# Mutating a nanobody against a PilZ domain-containing protein

The target is a PilZ domain-containing protein from *Desulfocurvibacter africanus*, possibly just one domain of it. The binder is a nanobody.

Target sequence: MVVGKERRRAYRISVPELRVRVAGYEYDFKAWDLSILGIGFMYGANPFRLAQILRLDLLEHSGIIVSGVDAIVSRMGAGVVGCAFLRLQASQQSAVEALVLRMQAEHIAQTGA

Starting nanobody: EVQLVESGGGLVQPGGSLRLSCAASGSTISSYPLAWYRQAPGKGRELVAGISIGGSTHYADSVKGRFTISRDNAKNTLYLQMNSLRPEDTAVYYCAFLPASPYSDPDGVYWGQGTLVTVSS

The site spans a helical stretch of the target, Ser94 to Ala109, with nearby loop residues. Numbering is sequential along each chain and follows no antibody scheme. All structures and effects here are computed, and none has been confirmed by experiment.

Initially, the nanobody's framework residues Tyr37 and Leu47 rest against target Ala105, while its Val109 and Trp111 cover target Ile108. Each mutant is built on, and compared with, the best design so far, called the baseline.

## L34P+P102G

L34P+P102G gives a large predicted loss, with no reliable pose. Binder Leu34 in CDR1 only grazes target Leu101, as Pro102 in CDR3 does target Ala10 to Arg12. With so little contact at stake, backbone effects are plausible: proline removes an amide hydrogen, and glycine adds flexibility.

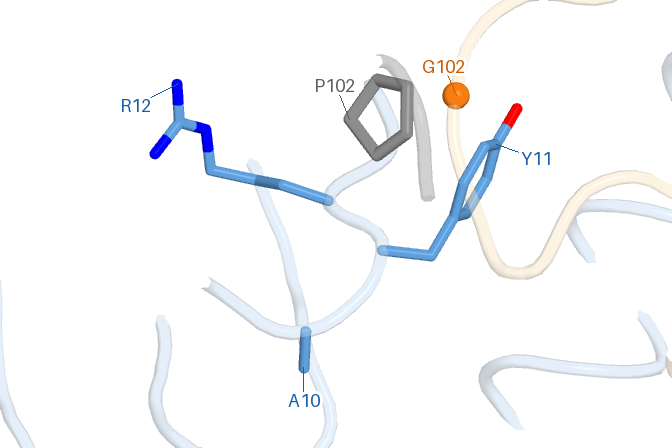
P102G on the baseline pose near target Ala10, Tyr11 and Arg12, with the old side chain gray, the new orange and target residues blue. The close-ups each come from a single predicted structure, whose polar contacts are dashed; a bond that most other predictions lack is treated as absent in the text.

## S52R+S101Y+P102A

S52R+S101Y+P102A ranks far worse and cannot be placed with confidence. Binder Ser52 in CDR2 lies near target Glu97 and Leu101, and Ser101 in CDR3 near target Tyr11. Both serines become much larger, so crowding is possible, although no mutation is tested alone.

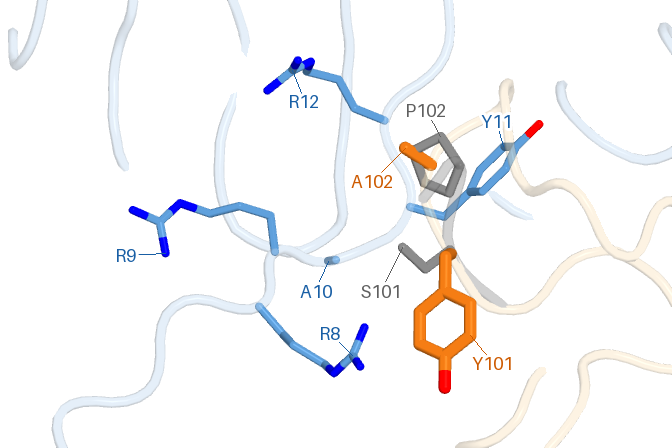
P102A and S101Y on the baseline pose beside target Arg8 to Arg12.

## S52T+S101L+P102A

For S52T+S101L+P102A, the predicted effect is strongly negative. The pose is again uncertain, even with a modest threonine replacing the serine near target Glu97. This mutant and the previous two all remove binder Pro102, which may help shape CDR3.

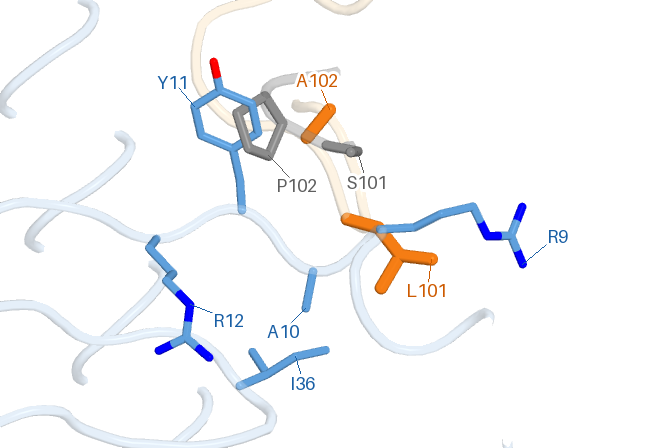
P102A and S101L near target Arg9 to Arg12 and Ile36.

## P33S+Y103H

P33S+Y103H is inferior by the score, and the pose shifts. In CDR1, Ser33 keeps proline's faint contact with target Leu101 but not with Gln104. In CDR3, His103 brushes target Arg7 and Tyr11, where tyrosine brushed Arg12. Such marginal contacts explain little.

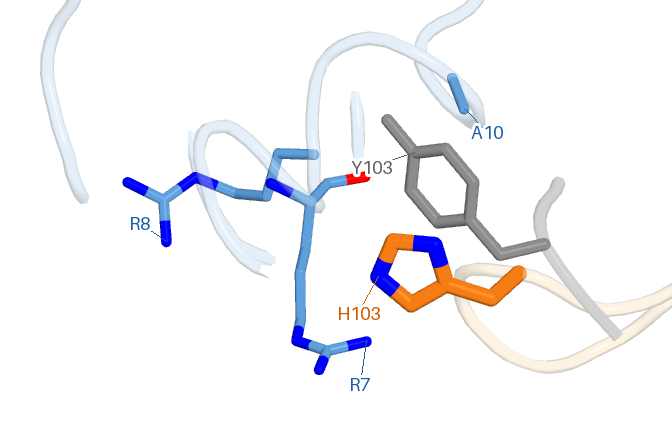
Y103H near target Arg7, Arg8 and Ala10, with the old binder laid onto the new pose.

## S56A+S101K

S56A+S101K comes out ahead in the prediction. Binder Ser56 in CDR2 hydrogen-bonds to target Glu97. Alanine gives up that bond but packs against target Ser94 as well as Glu97 and Ala98, suggesting that a close fit can serve in place of a hydroxyl. Binder Lys101, like the serine before it, hardly meets target Tyr11.

The pose shifts, and binder Pro102 now leans on target Arg8. Either mutation could be responsible for the gain, and both enter the baseline.

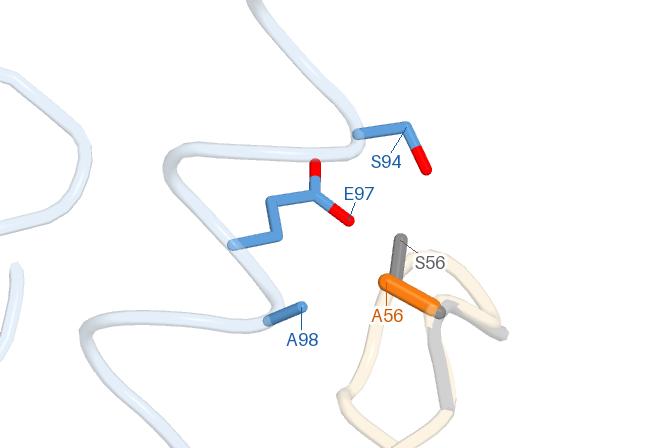
S56A beside target Ser94, Glu97 and Ala98.

## S52R+P99I+D107G

S52R+P99I+D107G brings a large predicted loss and no dependable pose. In the new baseline, binder Ser52 hydrogen-bonds to target Glu97, while Pro99 in CDR3 packs against target Tyr11 and bonds through its backbone to Gln104. Binder Asp107 has no steady partner. Replacing proline and introducing glycine may loosen CDR3.

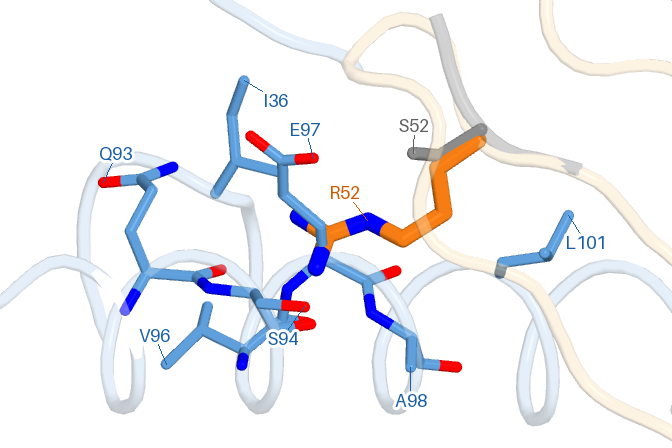
S52R on the baseline pose near target Glu97, Ala98 and Leu101.

## H58D+P99A+D107Q

H58D+P99A+D107Q falls far behind in the prediction, without a settled pose. Binder His58 in CDR2 lies against target Arg102. Aspartate might pair with that arginine, but it lacks the ring's packing surface. The accompanying CDR3 changes, including the removal of Pro99, leave the cause open.

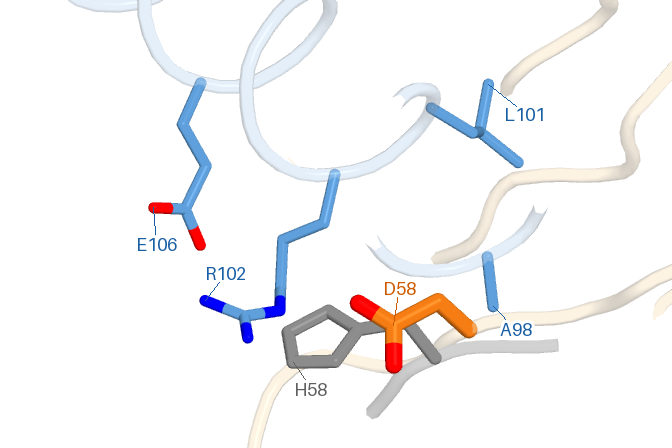
H58D near target Ala98, Leu101, Arg102 and Glu106.

## G54V+Y103F

G54V+Y103F ranks worse. Binder position 54 still just skims target Glu97, and position 103 still has no stable contact. The losses lie elsewhere: binder Ser52 no longer bonds to target Glu97, and Pro102 leaves target Arg8. Valine may distort a CDR2 turn that suits glycine.

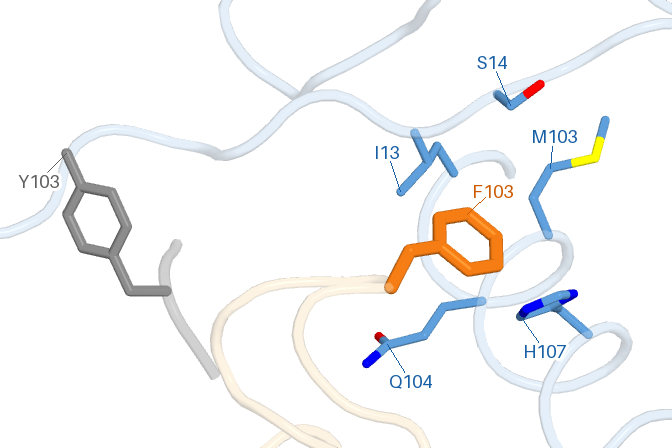
Y103F near target Ile13, Gln104 and His107, with the old binder laid onto the new pose.

## I51T+S52A

I51T+S52A leaves the score essentially level, and the baseline stands. Binder position 51 remains at the edge of target Leu101. Ala52 cannot make serine's hydrogen bond to target Glu97, so that bond appears dispensable here.

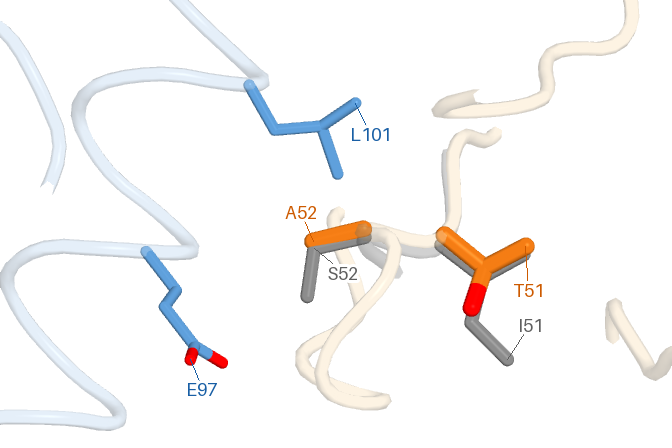
S52A and I51T beside target Glu97 and Leu101.

## T57I+P102N+P106Y

T57I+P102N+P106Y is superior by the score. Binder Pro102 packs against target Arg8, Arg9 and Ala10. Asn102 instead lies against Tyr11 and Arg12 and hydrogen-bonds to the Arg12 backbone. An amide suits an exposed loop backbone because it can both donate and accept hydrogen bonds.

Binder Ile57 only brushes target Ala98, and Tyr106 loses proline's light touch on target Tyr11. Asn102 is thus the likeliest contributor, though it is not isolated, and proline is evidently not essential there. All three mutations join the baseline.

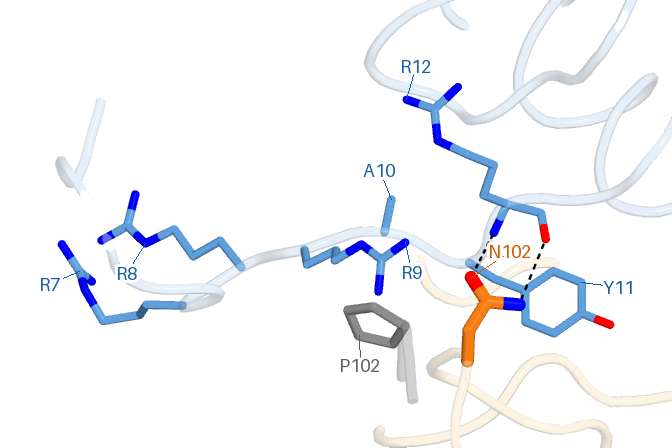
P102N beside target Arg7 to Arg12.

## P33I+A56Y+A100N

P33I+A56Y+A100N has a strongly negative predicted effect, and its placement is uncertain. Binder Pro33 sits loosely by target Leu101 and Gln104, and Ala100 by target Tyr11. Ala56 lies directly against target Glu97 and Ala98, where a tyrosine ring may be hard to accommodate.

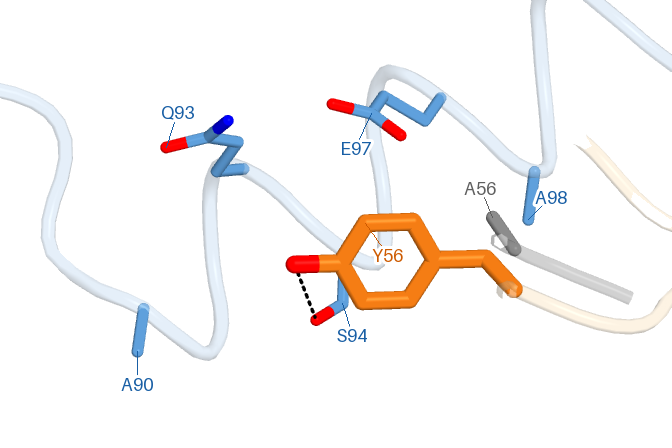
A56Y near target Ser94, Glu97 and Ala98.

## I51L+L98G+N102F

I51L+L98G+N102F ranks far worse, yielding no trustworthy pose. Binder Ile51 is peripheral, but Leu98 in CDR3 covers target Gln104, Ala105 and Ile108. Glycine removes that hydrophobic side chain, and phenylalanine cannot replace the Asn102 amide beside the target's Arg12 backbone. Either could be costly.

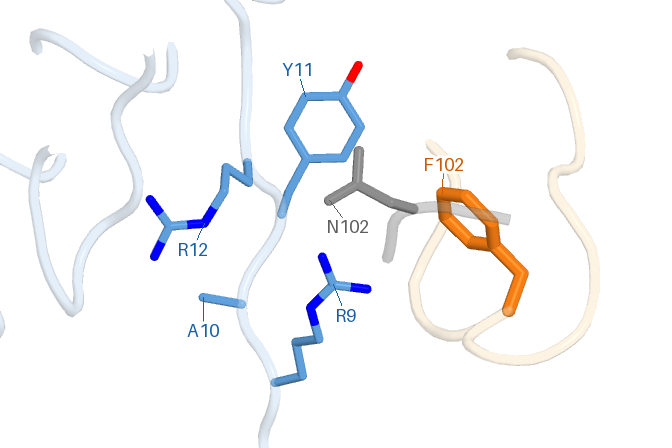
N102F on the baseline pose beside target Arg9 to Arg12.

## A56Y+A100F+N102A

A56Y+A100F+N102A is far inferior by the score. Binder Tyr56 packs against target Ser94 and Glu97 but no longer Ala98, and Phe100 makes no more of target Tyr11 than alanine did. Ala102 loses both the packing and the backbone bond of asparagine. The added aromatic rings apparently offer no compensation.

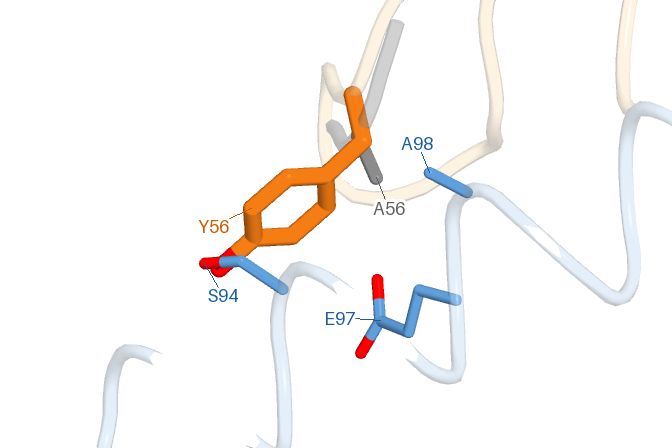
A56Y beside target Ser94, Glu97 and Ala98.

## P33N+I57L+N102T

P33N+I57L+N102T produces a predicted loss. Binder Asn33 gains packing on target Leu101 and a hydrogen bond to Gln104, and the backbones of binder Ala100 and target Tyr11 also bond. Leu57 stays marginal. Thr102, however, only skims the target loop, and losing the Arg12 bond may outweigh the additions.

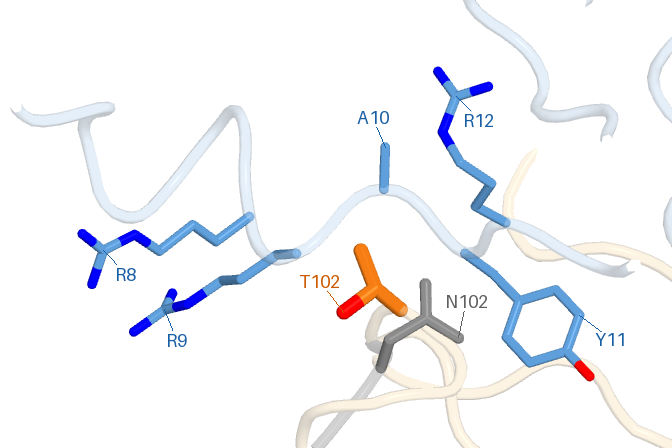
N102T beside target Arg8 to Arg12.

## P33R+A56S

P33R+A56S comes out behind in the prediction. Binder Arg33 packs against target Leu101 and bonds to Gln104, while Ser56 restores the bond to target Glu97. Backbone bonds also form from binder Ala100 to target Tyr11 and from binder Asn102 to target Arg9. These contacts do not explain the loss, though Pro33 may usefully stiffen CDR1.

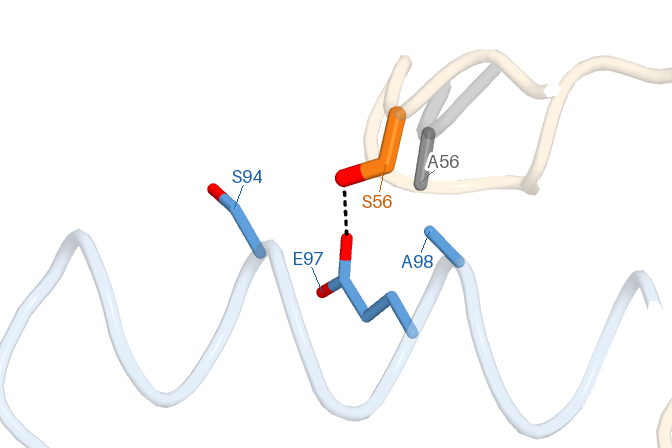
A56S beside target Ser94, Glu97 and Ala98.

## G50E+I51P+G54D

G50E+I51P+G54D shows a large predicted loss, with no convincing pose. Binder Gly50 and Ile51 border target Leu101, and Gly54 borders target Glu97. The mutations put one acid beside a hydrophobic residue and another beside a like charge, while proline may disturb the strand leading into CDR2.

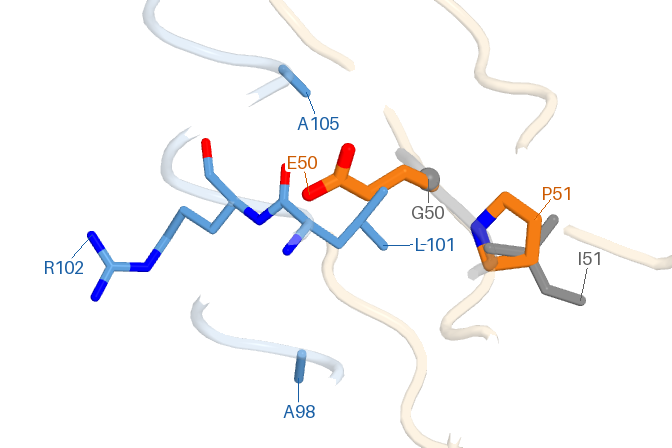
G50E and I51P on the baseline pose near target Ala98, Leu101, Arg102 and Ala105.

## G50F+A56R+H58Q

G50F+A56R+H58Q ranks far worse and has no well-defined pose. Phenylalanine at binder position 50 could complement target Leu101, but may lack room. Arg56 puts a long side chain where alanine meets target Glu97 and Ala98, and Gln58 removes the ring resting on target Arg102.

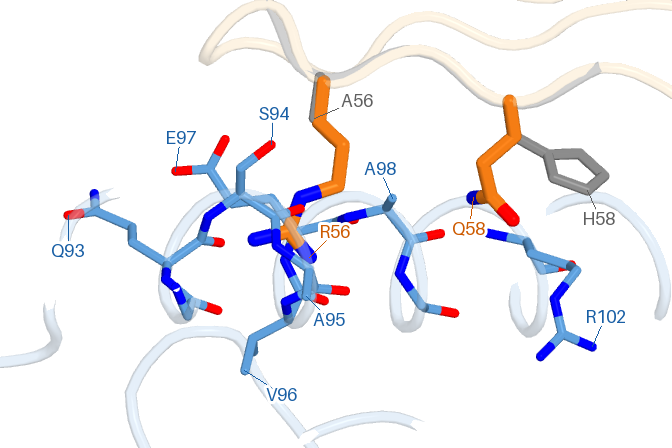
H58Q and A56R on the baseline pose near target Glu97, Ala98 and Arg102.

## G50K+S52L+P99D

The predicted effect of G50K+S52L+P99D is strongly negative, with the pose unresolved. Binder positions 50 and 52 both grow beside target Leu101, and Asp99 replaces the ring that meets target Tyr11. Acidic, aromatic and basic residues at position 50 have all accompanied large losses, which hints at limited space.

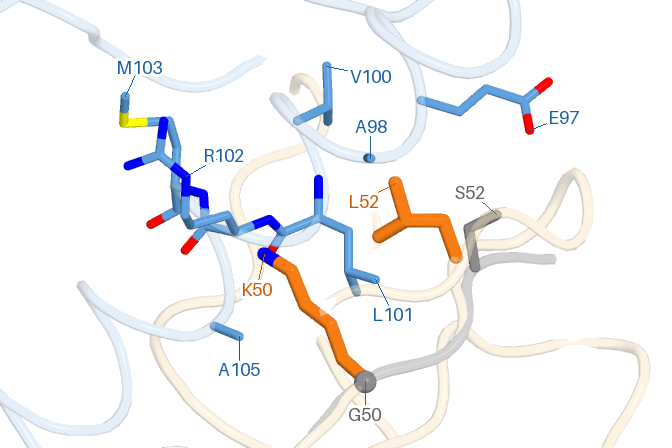
S52L and G50K on the baseline pose near target Glu97, Leu101 and Ala105.

## A56P+N102D

A56P+N102D is far inferior by the score. Binder Pro56 still packs against target Glu97 and Ala98 and adds Ser94, though it may strain CDR2. Asp102 loses asparagine's packing and its bond to the target's Arg12 backbone. Aspartate is similar in shape but cannot donate a side-chain hydrogen bond, so a neutral amide may matter more than charge attraction to the target's arginines.

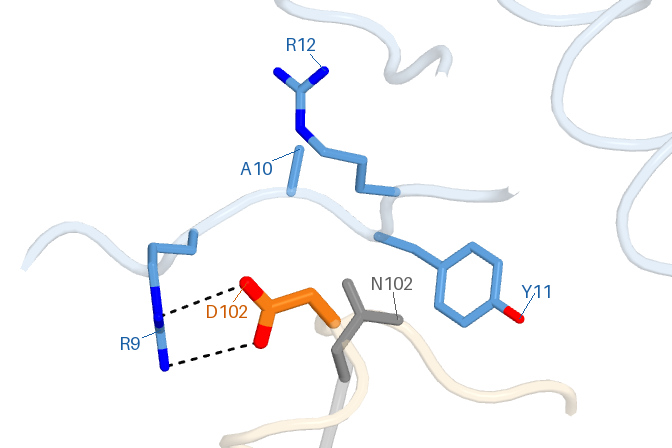
N102D beside target Arg9 to Arg12.

## The resulting design

The best design overall carries S56A+T57I+S101K+P102N+P106Y. It ranks far better than the starting nanobody, and its predicted interface is moderately confident.

Final sequence: EVQLVESGGGLVQPGGSLRLSCAASGSTISSYPLAWYRQAPGKGRELVAGISIGGAIHYADSVKGRFTISRDNAKNTLYLQMNSLRPEDTAVYYCAFLPAKNYSDYDGVYWGQGTLVTVSS

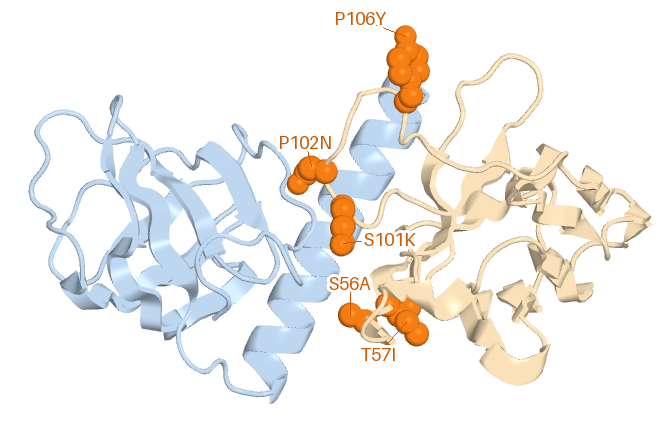
The final complex, with the target pale blue, the binder pale orange and side chains that differ from the start as orange spheres.

## What this target wants from a binder

The predictions favor hydrophobic and aromatic cover over target Ala105 and Ile108. The binder supplies it through Tyr37, Leu47, Leu98, Val109 and Trp111, with Tyr37 also bonding to the Ala105 backbone. Of these, only Leu98 is ever mutated, so their importance is inferred mainly from the modelled structure.

Around that core, the predictions favor a small alanine at binder position 56 against target Glu97 and Ala98, and the His58 ring against target Arg102. In CDR3 they favor Pro99, linking target Tyr11 and Gln104, and a neutral amide at position 102 that reaches the target's Arg12 backbone.

They disfavor mutants that enlarge binder Gly50 or Gly54, put large side chains at 52 or 56, strip away Leu98, or replace Pro33, Pro99 or Asn102. Because mutations always come in combination, these preferences are tentative. Extra hydrogen bonds alone do not ensure better predicted binding.